# Substitutions in a minibinder against a DarT domain-containing protein

Target, a DarT domain-containing protein from Bacillota (possibly a single domain of it): MDFLFDDYIKTKRVYHIVSLRDLDYILEKGIHYNDKVTYNTKYKGFHDYIDDFKTNNIPDWVERKKAIFASLNFEKNHYFHSHSAVLSIKINEDMCWVANENLANKIYEPFVLKGIYGFEFCNNFLNNKGKEILKEYWNSSLSFKENLILRKDLEKGYDAEVLIFHHIPKDDIEVLYICSDHEMMSLEEFKKFFS

Starting minibinder, 79 residues: SDVKKEVEEEIDKVPPVPEEDINILFRAIYLIQAIKDPEEKKKEAKYMMAIMLKNPDILKKSNKKKYDEIMKLLEKELS

This is the structural model for those sequences.
Amino acid sequence: MDFLFDDYIKTKRVYHIVSLRDLDYILEKGIHYNDKVTYNTKYKGFHDYIDDFKTNNIPDWVERKKAIFASLNFEKNHYFHSHSAVLSIKINEDMCWVANENLANKIYEPFVLKGIYGFEFCNNFLNNKGKEILKEYWNSSLSFKENLILRKDLEKGYDAEVLIFHHIPKDDIEVLYICSDHEMMSLEEFKKFFS
Amino acid sequence: SDVKKEVEEEIDKVPPVPEEDINILFRAIYLIQAIKDPEEKKKEAKYMMAIMLKNPDILKKSNKKKYDEIMKLLEKELS
Repeated sequence: MDFLFDDYIKTKRVYHIVSLRDLDYILEKGIHYNDKVTYNTKYKGFHDYIDDFKTNNIPDWVERKKAIFASLNFEKNHYFHSHSAVLSIKINEDMCWVANENLANKIYEPFVLKGIYGFEFCNNFLNNKGKEILKEYWNSSLSFKENLILRKDLEKGYDAEVLIFHHIPKDDIEVLYICSDHEMMSLEEFKKFFS
Repeated sequence: SDVKKEVEEEIDKVPPVPEEDINILFRAIYLIQAIKDPEEKKKEAKYMMAIMLKNPDILKKSNKKKYDEIMKLLEKELS
């Protein structure tokens, strides 16, 4: 798989995507661990749901509901949504966890349809296959430092999300890209803005 | 007509639909169409129709063509 950025070994950076609405606040105050600004009620419920499936070998401090989420890298052709900024950030490797975002993503839509809107047809999936996926999510997760050795992020189908459990001061943040507005911008217009 | 009343009774139960949920809800029609039990399919189609009828402006603003396609599919399932 071709990656968009140089490997973490060279850069010592991970990537955080934020709404442009939040950018000025972030560049002034940094990104705060366990900050209400970074969550809405729906995401907190989703994170709580996944956290309920933690196995005993996962440290107590690893809680999705409190994490700042980043990506270890992106596919070379990754599409960034409009009205967002791509931030490069420094982390404390001792206070980060790595998991497979592809597995969490398989749960999100069924969780919303069942948990928010009350569609019962998701119950069979969530109670059976969904539980297996969430157990695999946690079982395939590991500390950031362990992943520097095992490199799960290079395995097919593993999209490494980085769960960060410390504050990120503004001096550790670099803005790499501003993704221009809006739903009417073509992909080629978007690329010209960044070229 | 009886279906119309049943859908109208569900409208008050529909939660708010924020913009980020719209495409998830539009994709729900395909999951409903895949339901094998006809009684379950009709039940879930009624919930989907209630959502569509309670939130027409935000859903149409997002994608009117998709909104109209889903309404036709739901009307067929509920006929």

The target site comprised a helical stretch (Tyr108, Glu109, Val112, Leu113, Ile116, Tyr117), the following loop (Gly118, Phe119, Glu120, Phe121) and another loop around Tyr43. Binder helix 2 ran along the helical stretch to Phe121, while helix 3 faced Phe119 through Phe121.

All structures, and all gains, losses or ties in binding, were computed rather than measured. Each mutant was made from the current lead, initially the starting design, and compared with it.

## Glu10→Leu and Leu31→Tyr

Glu10, in helix 1, had no stable target contact, and Leu31, in helix 2, lay against target Phe121. Predicted binding improved, and both substitutions were carried forward. Tyr31 kept that contact, reached target Leu113 and Glu109, and hydrogen-bonded to the latter. Its ring and hydroxyl plausibly suited this partly nonpolar, partly acidic patch, although a contribution from Leu10, still off the interface, could not be excluded.

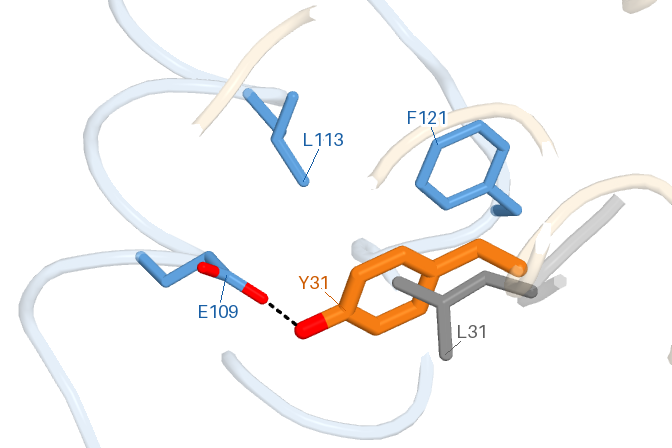
Leu31→Tyr, with the old side chain in gray, the new in orange, and target Glu109, Leu113 and Phe121 in blue. In every panel, a dashed line is a polar contact in that particular model; only those that persist from model to model count as bonds in the text.

## Asp21→Pro and Leu25→Arg

Both helix 2 residues touched target Tyr117, with Asp21 also hydrogen-bonding to it. Predicted binding was far weaker, and the mutant was discarded. It could not be placed reliably on the target. Proline cannot supply that hydrogen bond, and arginine put charge at a nonpolar contact, so either may have been responsible.

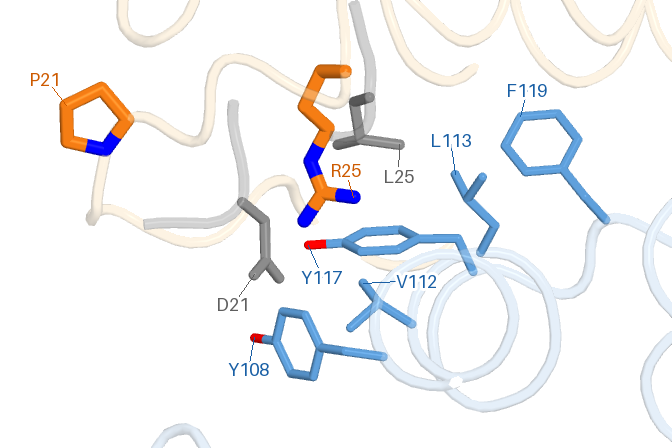
Asp21→Pro and Leu25→Arg, overlaid on the earlier pose, with target Tyr108, Val112, Leu113, Tyr117 and Phe119.

## Ile24→Ala and Tyr31→Ile

Ile24, in helix 2, nestled among target Tyr108, Glu109, Val112 and Leu113, while Tyr31 spanned Glu109, Leu113 and Phe121. The pair was computed to be strongly unfavorable and was dropped. No dependable binding orientation emerged, perhaps because of lost bulk at position 24, the lost ring and hydroxyl at 31, or both.

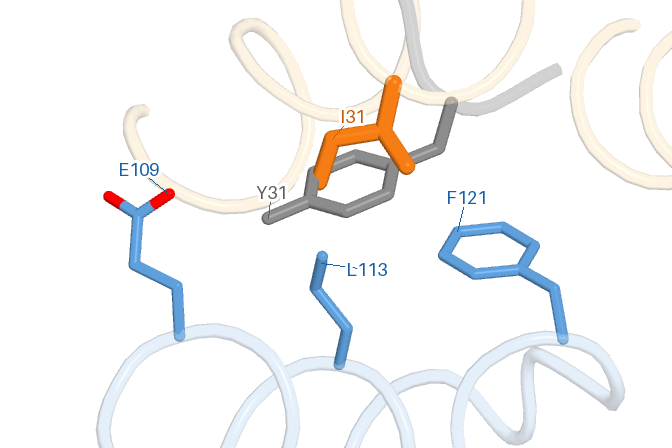
Tyr31→Ile with target Glu109, Leu113 and Phe121.

## Tyr31→Phe

This substitution removed only the hydroxyl through which Tyr31 bonded to target Glu109. Predicted binding was sharply reduced, so tyrosine stayed. Phe31 still met target Leu113 and Phe121 but lost Glu109, and the salt bridge from binder Lys43 to target Glu120 disappeared. An aromatic ring alone appeared insufficient here.

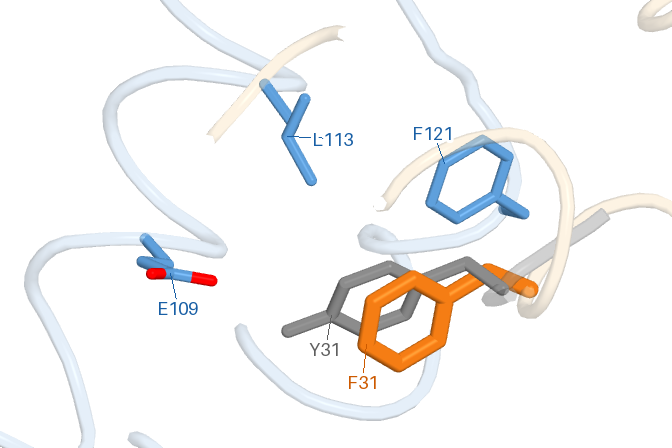
Tyr31→Phe with target Glu109, Leu113 and Phe121.

## Ala28→Met

Ala28, in helix 2, rested against target Phe119. Methionine weakened predicted binding and was not kept. It additionally reached target Leu113 and Phe121, but binder Ile32 lost contact with Phe121, suggesting that the longer side chain crowded its neighbor.

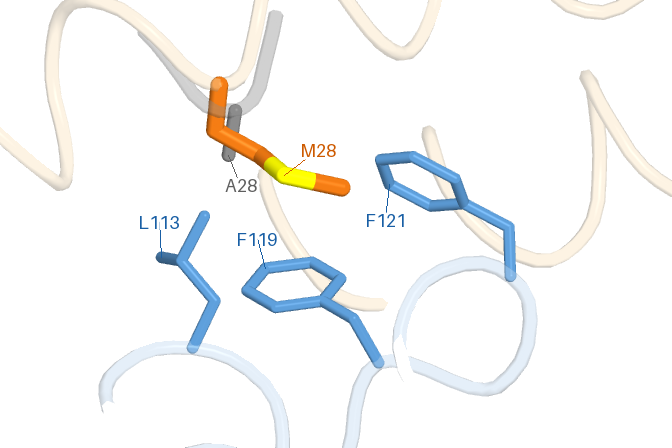
Ala28→Met with target Leu113, Phe119 and Phe121.

## Met48→Leu

Met48, in helix 3, contacted target Phe119. With leucine, predicted binding was stronger, and this mutant became the current lead. Leu48 touched the same residue, so the contacts did not explain the gain. A less flexible side chain may have been easier to immobilize against the ring.

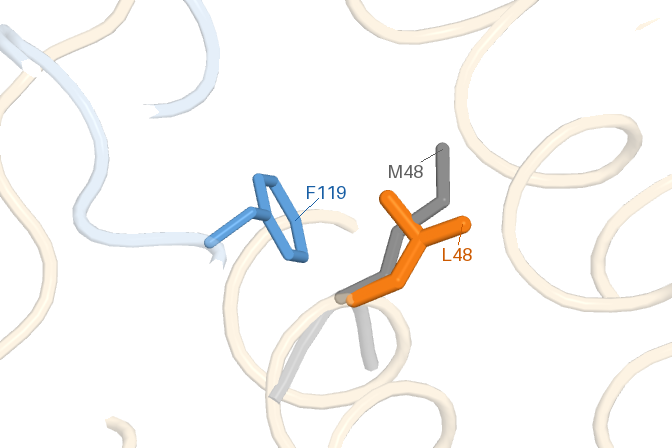
Met48→Leu with target Phe119.

## Pro16→Glu and Leu53→Lys

Pro16, in a loop, only grazed target Tyr117, and Leu53, in helix 3, lacked a persistent target partner. Predicted binding was essentially unchanged, and the current lead stood. Binder Tyr31 picked up target Cys122, but both new side chains remained peripheral, which probably explained why charge was tolerated.

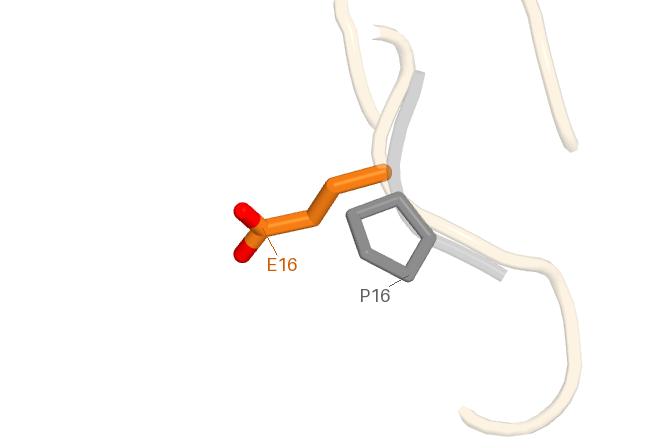
Pro16→Glu, with no target residue near enough to draw.

## Ile32→Arg and Glu44→Gln

Ile32, in helix 2, touched target Phe121. Glu44, in helix 3, lay across target Phe119 and Phe121 and hydrogen-bonded to the Glu120 backbone. Together the substitutions greatly reduced predicted binding, and neither was kept. The bound arrangement was too uncertain to assign contacts. A bulky, charged arginine beside Phe121 was a plausible cause, but its effect was not separated from that of Gln44.

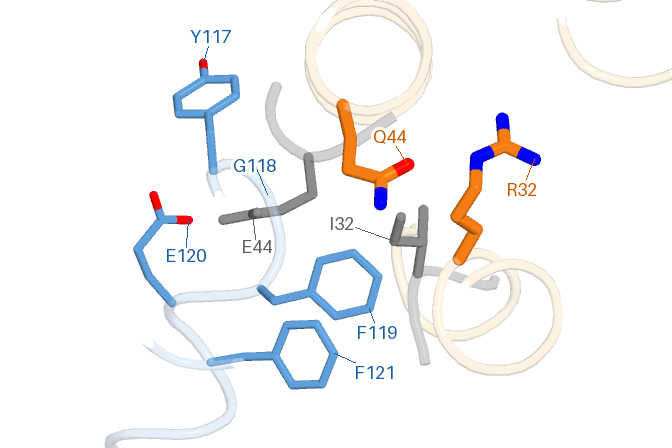
Ile32→Arg and Glu44→Gln with target Tyr117 through Phe121.

## Tyr47→Leu and Asn63→Asp

Tyr47, in helix 3, contacted target Tyr117 and Phe119 and hydrogen-bonded to the Tyr117 backbone. Asn63 sat in a loop outside the interface. The combination was computed to be favorable and became the current lead. Leu47 gave up the hydrogen bond and settled against target Gly118 and Phe119. Binder Ile51 now reached target Tyr117, and binder Asp21 hydrogen-bonded to target Tyr43. The smaller leucine may have allowed closer seating, though Asp63, also without lasting contacts, was not tested separately.

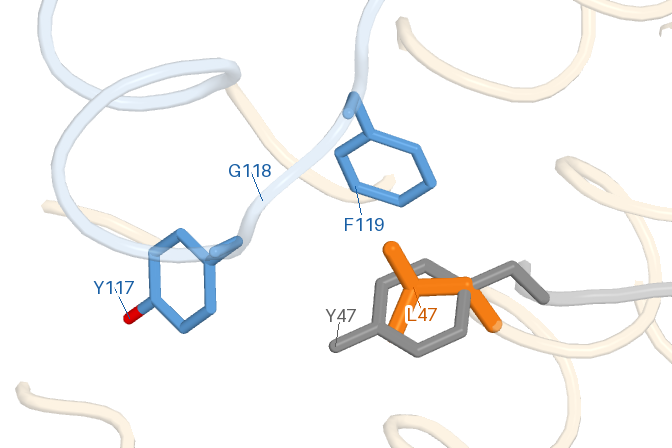
Tyr47→Leu with target Tyr117, Gly118 and Phe119.

## Glu44→Val

Glu44 still bonded to the target Glu120 backbone and touched the flanking phenylalanines. Predicted binding was much weaker with valine, which was rejected. Val44 retained both ring contacts but could not form the hydrogen bond. Binder Asp21 lost its bond to target Tyr43, while binder Ala28 and Ile32 lost target Phe119 and Phe121, respectively. The backbone bond may therefore have helped position the whole binder.

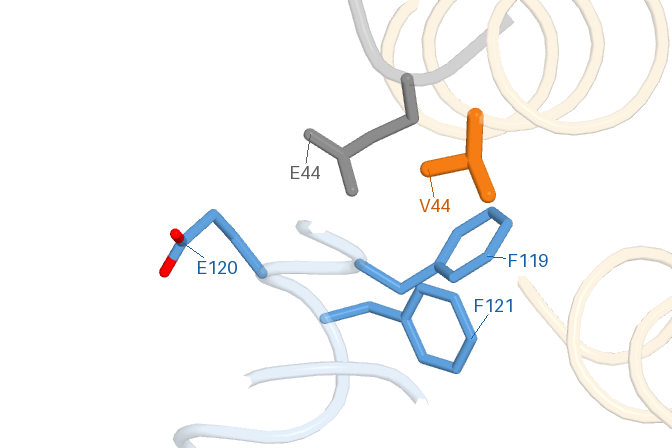
Glu44→Val with target Phe119, Glu120 and Phe121.

## Glu44→His

Histidine next replaced the same glutamate against target Phe119, Glu120 and Phe121. This reduced predicted binding, though less than valine had, and Glu44 remained. His44 touched both rings and hydrogen-bonded to the Glu120 and Phe121 backbone, yet binder Asp21 again lost its bond to target Tyr43, and binder Ala28 lost Phe119. Side-chain shape or charge seemed to matter alongside hydrogen bonding.

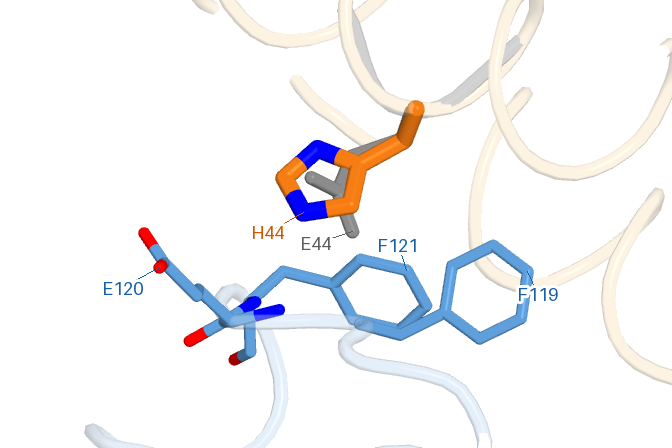
Glu44→His, with the earlier binder overlaid on the new pose, beside target Phe119, Glu120 and Phe121.

## Pro18→Lys

Pro18, in the loop before helix 2, lightly brushed target Tyr43 and Tyr117. Lysine left predicted binding about the same and was not adopted. Lys18 leaned on Tyr43 and made a backbone hydrogen bond to Tyr117, while binder Val17 lost its Tyr117 contact. These changes may have offset each other.

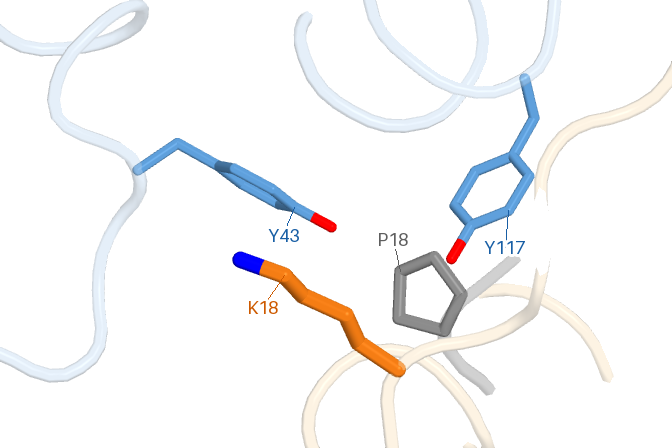
Pro18→Lys with target Tyr43 and Tyr117.

## Pro16→Arg and Ala28→Thr

Pro16 skimmed target Tyr117, and Ala28 met target Phe119. This mutant was computed to be unfavorable and was set aside. Arg16 stayed marginal, whereas Thr28 added target Leu113 and Phe121. Binder Ile32 lost Phe121, as it had with Met28, and binder Asp21 lost its bond to target Tyr43. Crowding at position 28 was the likelier cause, though not isolated here.

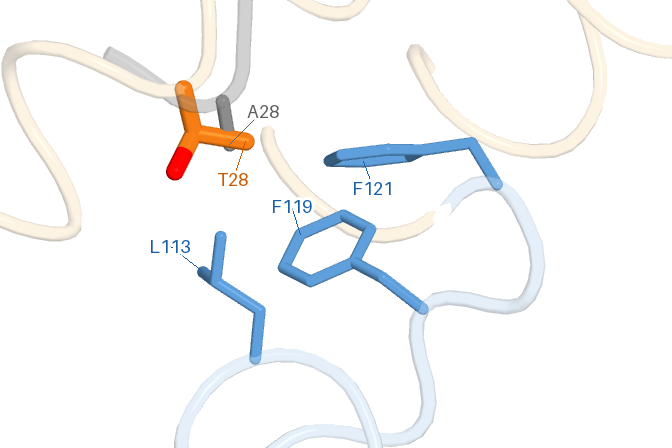
Ala28→Thr with target Leu113, Phe119 and Phe121.

## Pro16→Gly and Asp21→Ser

Pro16 lay at the fringe of target Tyr117, while Asp21 hydrogen-bonded to target Tyr43 and Tyr117. Predicted binding was greatly reduced, leaving the current lead in place. Ser21 touched only target Ile116, and Gly16 had no regular partner. Binder Arg27 and Ala28 gained packing with target Glu109 and Leu113, respectively, and binder Leu47 left target Gly118. Serine was probably too short to bridge the tyrosines, although glycine may also have loosened the loop.

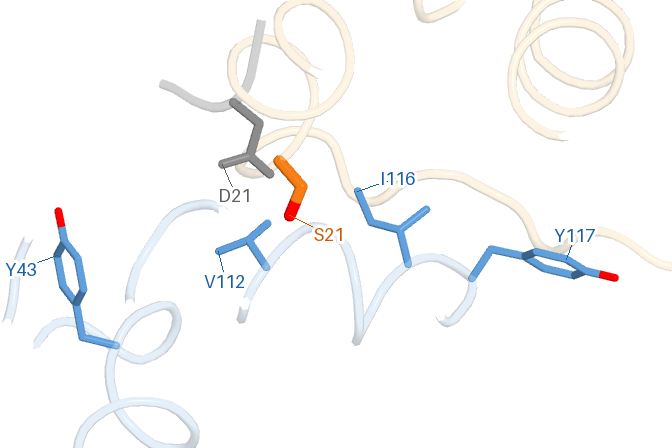
Asp21→Ser with target Tyr43, Val112, Ile116 and Tyr117.

## Arg27→Gln

Arg27, in helix 2, formed a salt bridge with target Glu109. Predicted binding was weaker with glutamine, so arginine was retained. The shorter, neutral Gln27 scarcely reached Glu109, suggesting that the charge pair contributed.

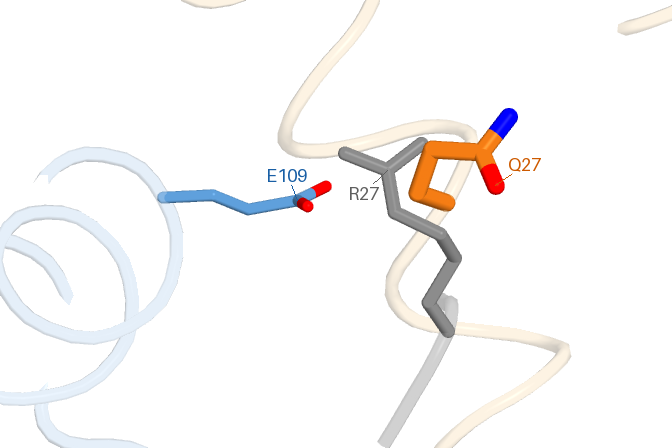
Arg27→Gln with target Glu109.

## Leu25→His and Arg27→Lys

Leu25 lay against target Tyr117, and Arg27 paired with target Glu109. The substitutions reduced predicted binding and were not carried forward. Lys27 preserved the salt bridge, and His25 touched and hydrogen-bonded to Tyr117. Binder Asp21, however, traded its bonds to target Tyr43 and Tyr117 for Tyr108. In the binder loop, Val17 left Tyr117, while Pro15 and Pro18 met target Ile116. His25 may have competed with Asp21, but an effect of Lys27 remained possible.

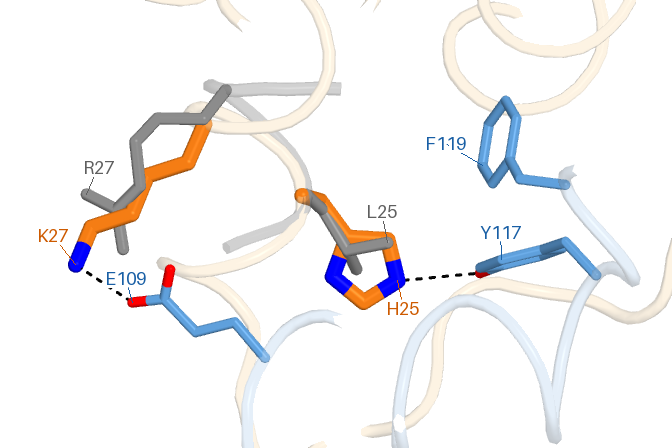
Leu25→His and Arg27→Lys with target Glu109, Tyr117 and Phe119.

## Final design and interface preferences

The best design combined Glu10→Leu, Leu31→Tyr, Tyr47→Leu, Met48→Leu and Asn63→Asp. Its predicted binding was far stronger than that of the starting design, and its interface was modelled with confidence.

Final sequence: SDVKKEVEELIDKVPPVPEEDINILFRAIYYIQAIKDPEEKKKEAKLLMAIMLKNPDILKKSDKKKYDEIMKLLEKELS

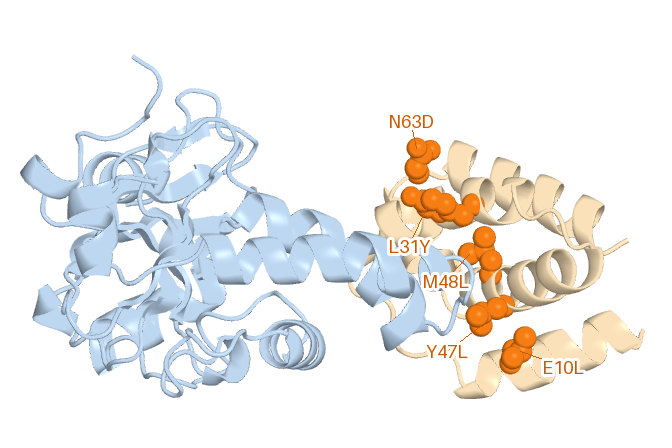
The final complex, with the target in pale blue, the binder in pale orange and the substituted side chains as orange spheres.

The predictions favored a snug nonpolar face: binder Ile24 against target Val112 and Leu113, Leu25 and Ile51 against Tyr117, a small Ala28 and leucines at 47 and 48 around Phe119, and Ile32 and Ile35 against Phe121. Of these, only positions 28 and 48 were tested individually.

Around that face, they favored specific polar residues on the binder: Asp21 bridging target Tyr43 and Tyr117, a positive Arg27 opposite Glu109, and Glu44 at the Glu120 backbone. Tyrosine was strongly preferred to phenylalanine at binder position 31, although its bond to Glu109 was not among the final model's contacts.

The predictions disfavored enlarging Ala28, removing the Tyr31 hydroxyl, neutralizing Arg27 or replacing Glu44. Paired substitutions also cautioned against altering Asp21, shrinking Ile24 or placing arginine at 25 or 32. Binder positions 16, 18 and 53 could accept charged residues, but without predicted benefit.